The target is a DUF1844 domain-containing protein from Verrucomicrobiaceae.

Target sequence: MMDNDPRFADFVILQAQNAGMFLGQVPNPVSGQPEIRIEAARSVLDSLEMLENKTTGNRTPEEDKLLQTALLNLRSLYSEVEARKPPGES

Starting antibody Fv, numbered sequentially along each chain: VH: QVQLVQSGAELKKPGASVKLSCKASGYTFTNYDISWVKQATGQGLEWIGEIDPEDGETYYNEKFKGRATLTADKSTSTAYMELRSLRSEDSAVYFCARLNPILLTAIWGTGTTVTVSS VL: DIQMTQSPSSLSASVGDRVTITCKASDHVGFYFAWYQQKPGQAPRLLISGISNLQTGVPSRFSGSGTGKDYTLTISSLQPEDFATYYCQQLRRYPRTFGGGTKVEIK

This is the structural model for those sequences.
Amino acid sequence: MMDNDPRFADFVILQAQNAGMFLGQVPNPVSGQPEIRIEAARSVLDSLEMLENKTTGNRTPEEDKLLQTALLNLRSLYSEVEARKPPGES
Amino acid sequence: QVQLVQSGAELKKPGASVKLSCKASGYTFTNYDISWVKQATGQGLEWIGEIDPEDGETYYNEKFKGRATLTADKSTSTAYMELRSLRSEDSAVYFCARLNPILLTAIWGTGTTVTVSS
Amino acid sequence: DIQMTQSPSSLSASVGDRVTITCKASDHVGFYFAWYQQKPGQAPRLLISGISNLQTGVPSRFSGSGTGKDYTLTISSLQPEDFATYYCQQLRRYPRTFGGGTKVEIK
Repeated sequence: MMDNDPRFADFVILQAQNAGMFLGQVPNPVSGQPEIRIEAARSVLDSLEMLENKTTGNRTPEEDKLLQTALLNLRSLYSEVEARKPPGES
Repeated sequence: QVQLVQSGAELKKPGASVKLSCKASGYTFTNYDISWVKQATGQGLEWIGEIDPEDGETYYNEKFKGRATLTADKSTSTAYMELRSLRSEDSAVYFCARLNPILLTAIWGTGTTVTVSS
Repeated sequence: DIQMTQSPSSLSASVGDRVTITCKASDHVGFYFAWYQQKPGQAPRLLISGISNLQTGVPSRFSGSGTGKDYTLTISSLQPEDFATYYCQQLRRYPRTFGGGTKVEIK
């Protein structure tokens, strides 16, 4: 029986929150303004997708639900932001 | 604009039931869970439960399990909470909320006041 | 259940004061955390999510810090609009428990 690894959950949520920032959910802490960085958000999403693939068969049900929820939420947000991206934002 | 609009105030007698609604707009309803939160007058926030609108999966605070029922209607983008066997202690404002720590967001409904008087 | 112990339960302060509110979790919460502000008759407003991520439209006098079990909300120079009740919440485990709240009142 696999045990949860809280480091897995912490890593997933931290990465997801970084992608949320790149998708404009909160102001950039340096500039004080929301700044959309769509390519950076794509890179984080790609990394979580890689993590999903590389950990197949090695996640507890709780870890899997967290990862799948993060991917669902980020994919949805990414698509919304991509569809409305102003010219000149990266 | 993302909004959660709640139904109007309810005045009930002890022993009755109430069903509160929470209409979502401005986002894909089935992609995000909806929480319900109680706040009695002058009191703190108490989490009641959560529903995944996609498949209807629910999680309840043990204090409310058996009396509260959470449901969601995909066709109207509306979440519901039914509270049965009302008591005076159930007098409170009830909020629905989309609480998402993953995306660093929280959207709160307007709140519904329920008054239970004998 | 993860208990969130919030301190103090109330405080009186003057405009311009520095205010510090703490929230301690009974178990690891990590980045599954939020601070809310609530004024009478209104829904709570998200101020900070994660540990230190200030929400859009929240003034820079608000800041958050934390260790994954101990969290601090700081208001560096209290303004008239900051008199409210503040709540922490953990979202790591079900039930998604709130702290008991801190009422900040005008002295």

All structures and effects described here came from computation, not from experiment.

## Design 1

We began with heavy Leu103Tyr + light Gln55Glu + light Thr56Asn, and computed binding fell sharply. Heavy Leu103, in CDR-H3, had rested against target Asn73, Leu74 and Leu77, while the light residues lay near target Pro27. The mutant could not be placed reliably, so no single mutation could be blamed.

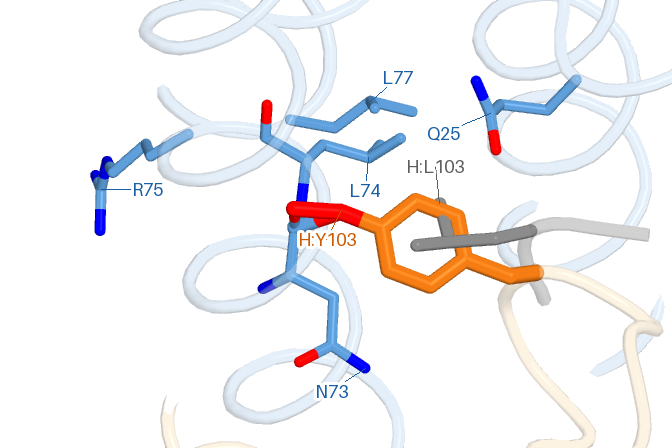
Heavy Leu103Tyr near target Asn73, Leu74 and Leu77, with the old side chain gray, the new one orange and the target blue. Dashes in these pictures mark polar contacts in a single prediction; only those that persist from model to model count as bonds in the text.

## Design 2

Heavy Leu104Tyr + light Tyr32Ile was predicted to be harmful. Heavy Tyr104 kept leucine's contacts with target Gln17 and Val26 and added a hydrogen bond to the Gln17 backbone. In CDR-L1, however, the smaller Ile32 reached only target Ile13, giving up Leu66 and a hydrogen bond to the Ala9 backbone.

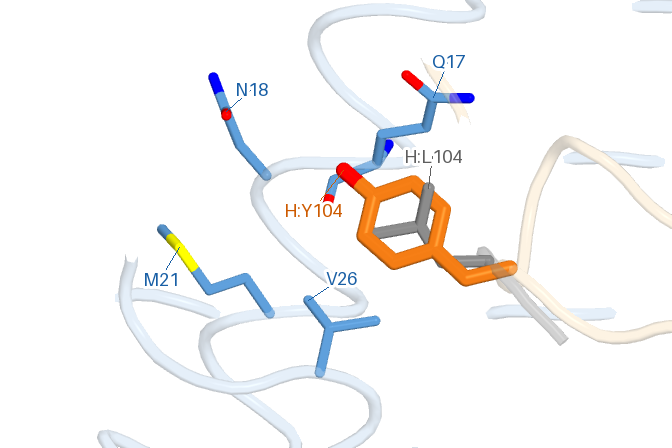
Heavy Leu104Tyr beside target Gln17, Met21 and Val26.

## Design 3

With heavy Pro101Gln + light Arg93Asn, computed binding dropped steeply. The proline's backbone had hydrogen-bonded to target Gln17, and the arginine had formed a salt bridge with target Glu62. Losing either loop rigidity or charge might have mattered, but no dependable structure emerged to show which.

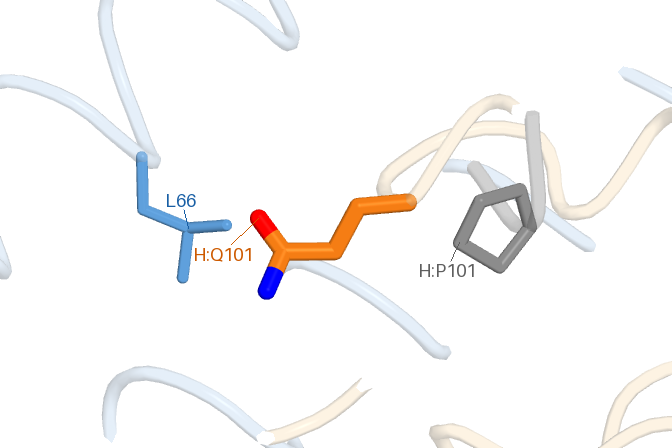
Heavy Pro101Gln with target Leu66.

## Design 4

Light Thr56Leu, in CDR-L2, was predicted to be harmless but no real help. Threonine had touched target Pro27, and leucine reached Pro34 as well. That extra nonpolar contact apparently counted for little, and the starting antibody remained our template.

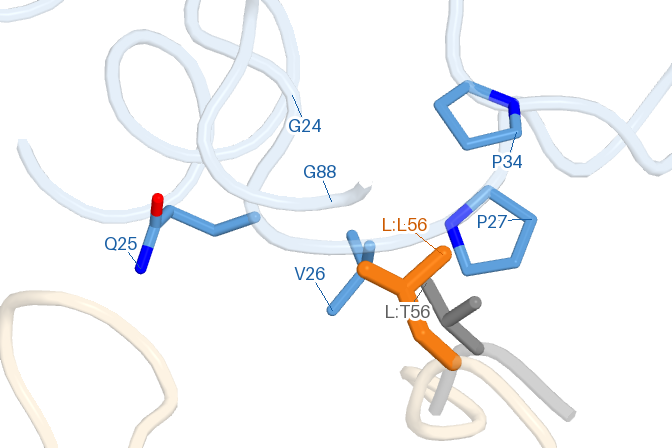
Light Thr56Leu near target Val26, Pro27 and Pro34.

## Design 5

Computed binding went up with heavy Asn31His + light Asn53Leu. In CDR-H1, histidine preserved the hydrogen bond to target Ser76, added a backbone hydrogen bond with Asn73 and leaned on Leu72. Light Leu53 left target Val26 and only grazed Gln17, while heavy Leu103 and Leu104 gained contact with target Gln25. The credit could not be divided, and both mutations entered the template.

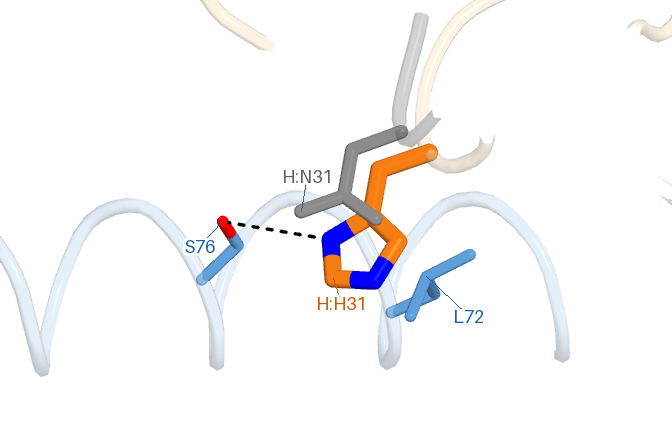
Heavy Asn31His beside target Leu72 and Ser76.

## Design 6

Light Thr56Tyr was predicted to be helpful. Threonine had merely brushed the target here, but tyrosine lay along the target loop from Gly24 to Pro27, reached Pro34, and hydrogen-bonded to the backbone of Gly24 and Val26. An aromatic ring suits proline surfaces, and a hydroxyl suits exposed backbone, which probably explained the gain. Light Leu53 also met target Met21, although light Arg92 and Arg93 lost their salt bridges to target Glu62. This became the template.

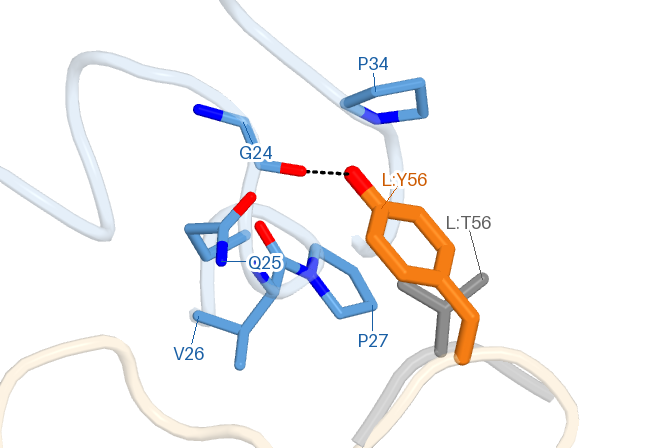
Light Thr56Tyr with target Gly24, Gln25, Val26, Pro27 and Pro34.

## Design 7

Heavy Leu104Arg sent computed binding far down. Leucine had nestled among target Gln17, Gly20, Gln25 and Val26. Arginine hydrogen-bonded to the Gln17 backbone but lost Gly20 and Gln25. Heavy Leu103 also lost its backbone hydrogen bond to target Gln25, and light His28 let go of target Asp10. The long, charged side chain seemed a poor fit.

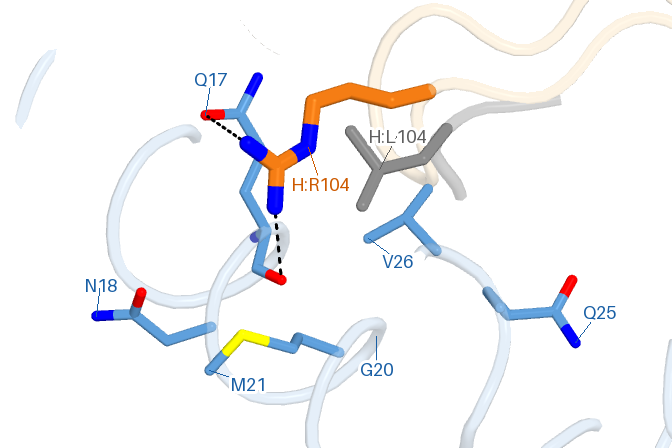
Heavy Leu104Arg among target Gln17, Gly20, Gln25 and Val26.

## Design 8

The combination heavy Asn100Asp + light Tyr32Phe + light Tyr56Thr was predicted to be very harmful. It put a charge on the residue that hydrogen-bonded to target Asn73, removed the hydroxyl of the tyrosine bonded to target Ala9, and undid the gain from design 6. Without a trustworthy model of the complex, these effects could not be separated.

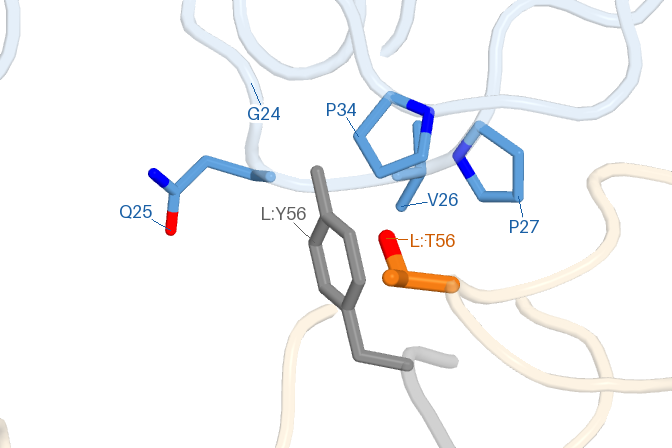
Light Tyr56Thr by the target loop from Gly24 to Pro27, and Pro34.

## Design 9

For light Ser49Glu, a framework mutation, computed binding went down a long way. Both residues only skimmed target Gln17, so the contacts did not explain the loss. Perhaps a larger, charged group was costly so close to the interface.

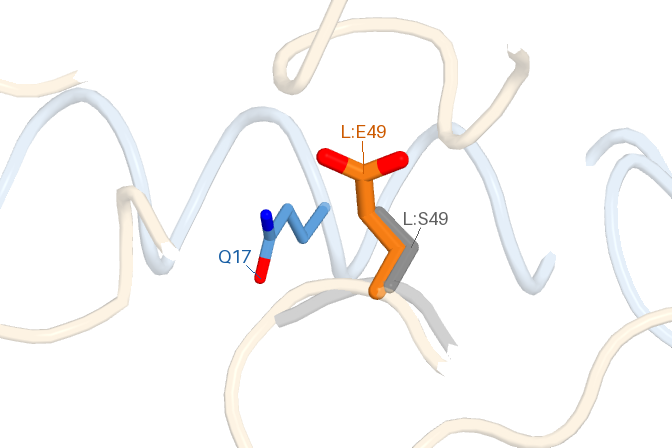
Light Ser49Glu near target Gln17.

## Design 10

Light Tyr56Lys lowered computed binding. Lysine kept only target Pro27, losing the backbone hydrogen bonds and the broad coverage of the loop, and light Leu53 came away from target Met21. Length alone apparently could not replace a ring tipped with a hydroxyl.

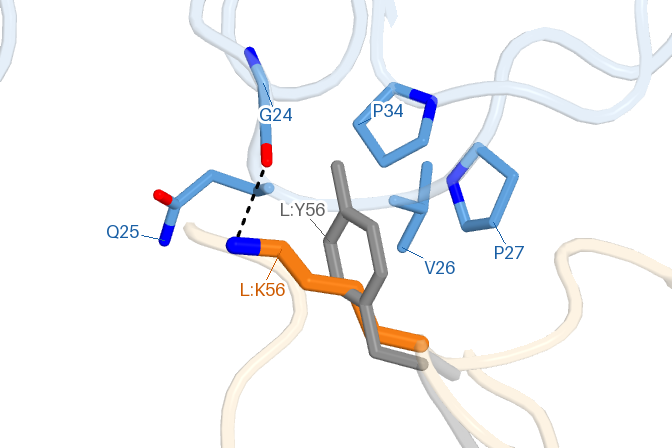
Light Tyr56Lys with target Gly24, Val26, Pro27 and Pro34.

## Design 11

Heavy Glu57Gln + light Leu54Ile left computed binding essentially unchanged. Neutralizing the CDR-H2 glutamate removed its salt bridge with target Lys65, while light Ile54, like leucine, stayed at the fringe of target Val26 and Pro27. The salt bridge therefore looked dispensable. The template stayed as it was.

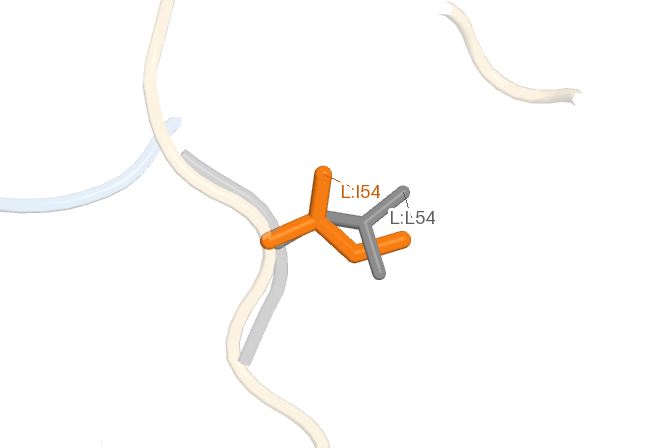
Light Leu54Ile, with no target residue close enough to be drawn.

## Design 12

Heavy Leu104Tyr, now alone and on the newer template, was predicted to be strongly harmful. Tyrosine hydrogen-bonded to target Gln17 but lost Gly20 and Gln25. As with arginine, heavy Leu103 lost its bond to target Gln25 and light His28 left target Asp10. The shared pattern suggested that a bulky residue here unsettled the wider interface.

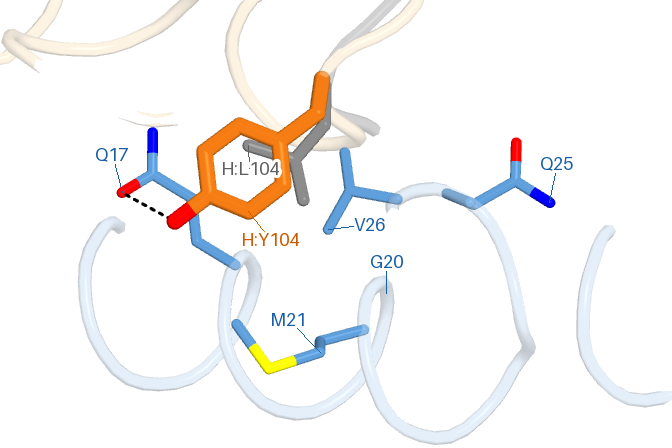
Heavy Leu104Tyr among target Gln17, Gly20, Gln25 and Val26.

## Design 13

Computed binding fell heavily with heavy Ile102Pro. Isoleucine had bridged the target's helices at Ile13, Thr69 and Ala70. Proline kept Ala70 and picked up Leu66, but lost the others. The flanking heavy Pro101 and Leu103 also lost their backbone hydrogen bonds to target Gln17 and Gln25, so a second consecutive proline probably distorted CDR-H3.

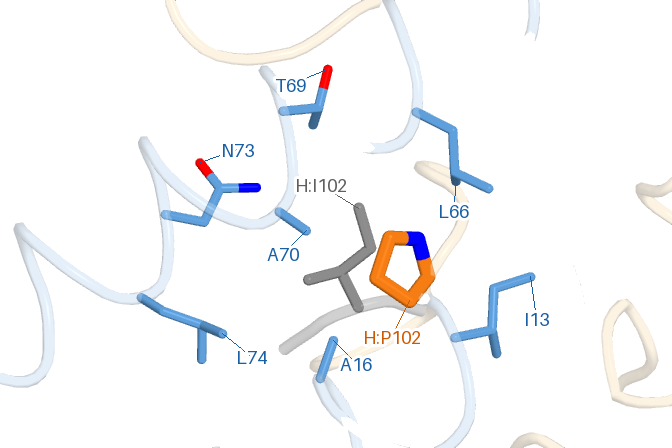
Heavy Ile102Pro near target Ile13, Leu66, Thr69 and Ala70.

## Design 14

Heavy Leu104Pro + light Tyr32Leu was predicted to do harm. Proline retained target Gln25 and Val26 but lost Gln17 and Gly20, and the bond from heavy Leu103 to target Gln25 vanished again. Light Leu32 held only target Ile13, without tyrosine's contacts to Ala9 and Leu66. Either mutation could have contributed.

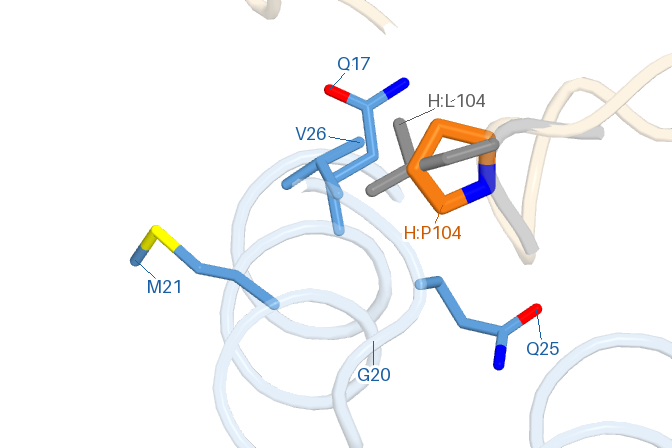
Heavy Leu104Pro with target Gln17, Gly20, Gln25 and Val26.

## Design 15

With heavy Tyr32Arg, computed binding went down. The CDR-H1 tyrosine had lain against target Asn73, and arginine hydrogen-bonded to it instead. Next door, heavy His31 lost its contact with target Leu72 and its backbone bond with Asn73. The ring may have helped hold this loop in place.

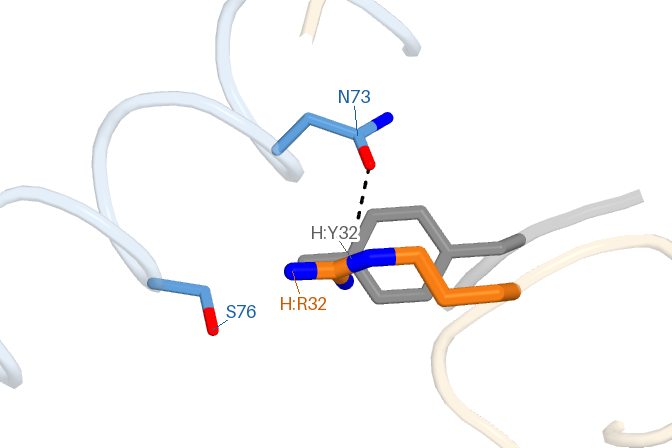
Heavy Tyr32Arg beside target Asn73 and Ser76.

## Design 16

Heavy Leu103Trp + heavy Leu104Ile was predicted to be highly harmful. Leu103 had contacted target Gln25, Asn73 and Leu77, and Leu104 had filled the site around target Gly20. No convincing complex was obtained. Tryptophan's bulk was a plausible cause, echoing the tyrosine in design 1, but neither aromatic was tested alone.

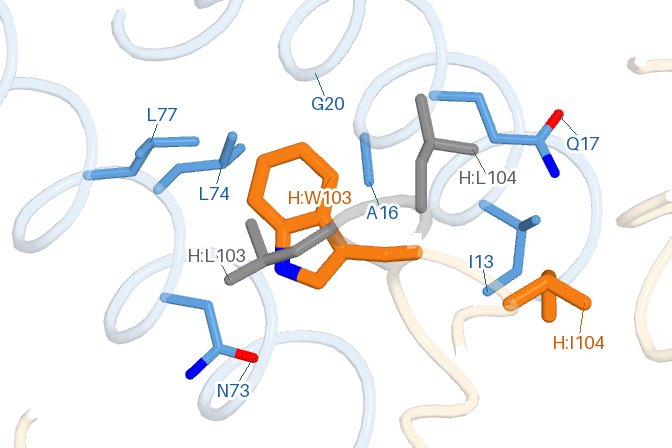
Heavy Leu103Trp + heavy Leu104Ile near target Gln17, Gly20, Asn73 and Leu77.

## Design 17

Heavy Leu103Ile + light Tyr32Leu + light Ser52Asn raised computed binding. Heavy Ile103 preserved leucine's contacts with target Asn73 and Leu77 and the backbone bond to Gln25. Light Leu32 again held only target Ile13, and light position 52 made no lasting contact before or after. Elsewhere, heavy Tyr32 gained a hydrogen bond to target Ser76, and light Phe31 reached target Asp10. The benefit may have been indirect, and no mutation could claim it alone. All three were kept.

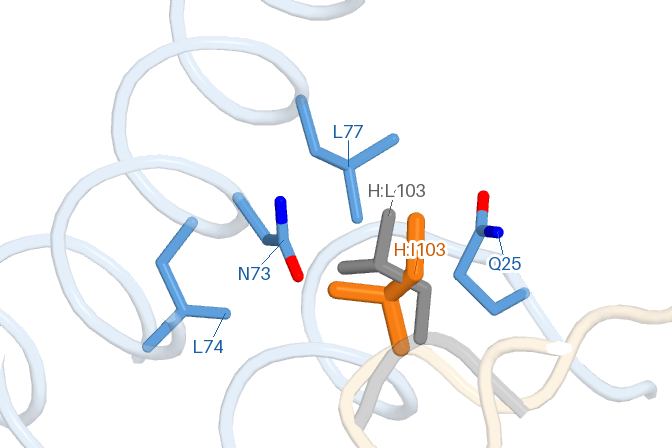
Heavy Leu103Ile with target Gln25, Asn73, Leu74 and Leu77.

## What this target wants

Design 17 was the best overall, with a confidently modelled interface and computed binding far above the start. It carried heavy Asn31His + heavy Leu103Ile + light Tyr32Leu + light Ser52Asn + light Asn53Leu + light Thr56Tyr.

Final sequence: VH: QVQLVQSGAELKKPGASVKLSCKASGYTFTHYDISWVKQATGQGLEWIGEIDPEDGETYYNEKFKGRATLTADKSTSTAYMELRSLRSEDSAVYFCARLNPIILTAIWGTGTTVTVSS VL: DIQMTQSPSSLSASVGDRVTITCKASDHVGFLFAWYQQKPGQAPRLLISGINLLQYGVPSRFSGSGTGKDYTLTISSLQPEDFATYYCQQLRRYPRTFGGGTKVEIK

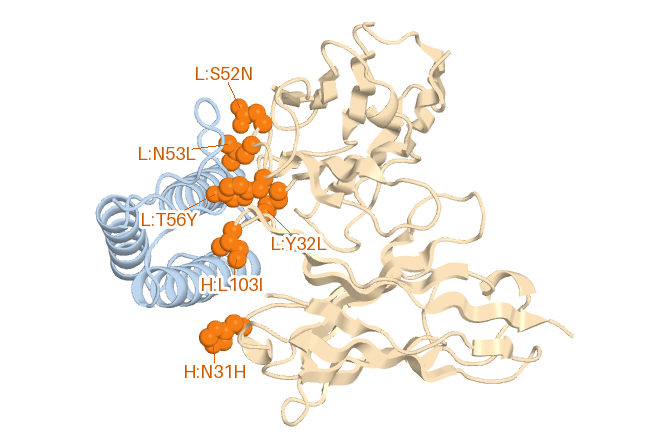
The final complex, with the target pale blue, the binder pale orange and the side chains that differ from the start as orange spheres.

The predictions favored a CDR-H3 of medium-sized aliphatic residues: heavy Ile102 against target Ile13, Thr69 and Ala70, isoleucine or leucine at heavy 103 against target Asn73 and Leu77, and heavy Leu104 beside target Gly20. Heavy Asn100 and Pro101 supplied hydrogen bonds to target Asn73 and Gln17, though neither was varied alone.

Around that core, they favored rings that could also hydrogen-bond. The clearest case was light Tyr56 on the target loop from Gly24 to Pro27, followed by heavy His31 and Tyr32 near target Asn73 and Ser76. Light His28 and Phe31, never varied, covered target Asp10 to Gln17. Leucine served at light 32 and 53, against target Ile13 and Met21, while the salt bridges to target Glu62 and Lys65 appeared optional.

The predictions argued against arginine or tyrosine at heavy 104, proline at heavy 102 and, less certainly, aromatics at heavy 103. They also disfavored arginine at heavy 32, glutamate at light 49 and lysine at light 56. A new hydrogen bond did not pay when it cost the close fit around it.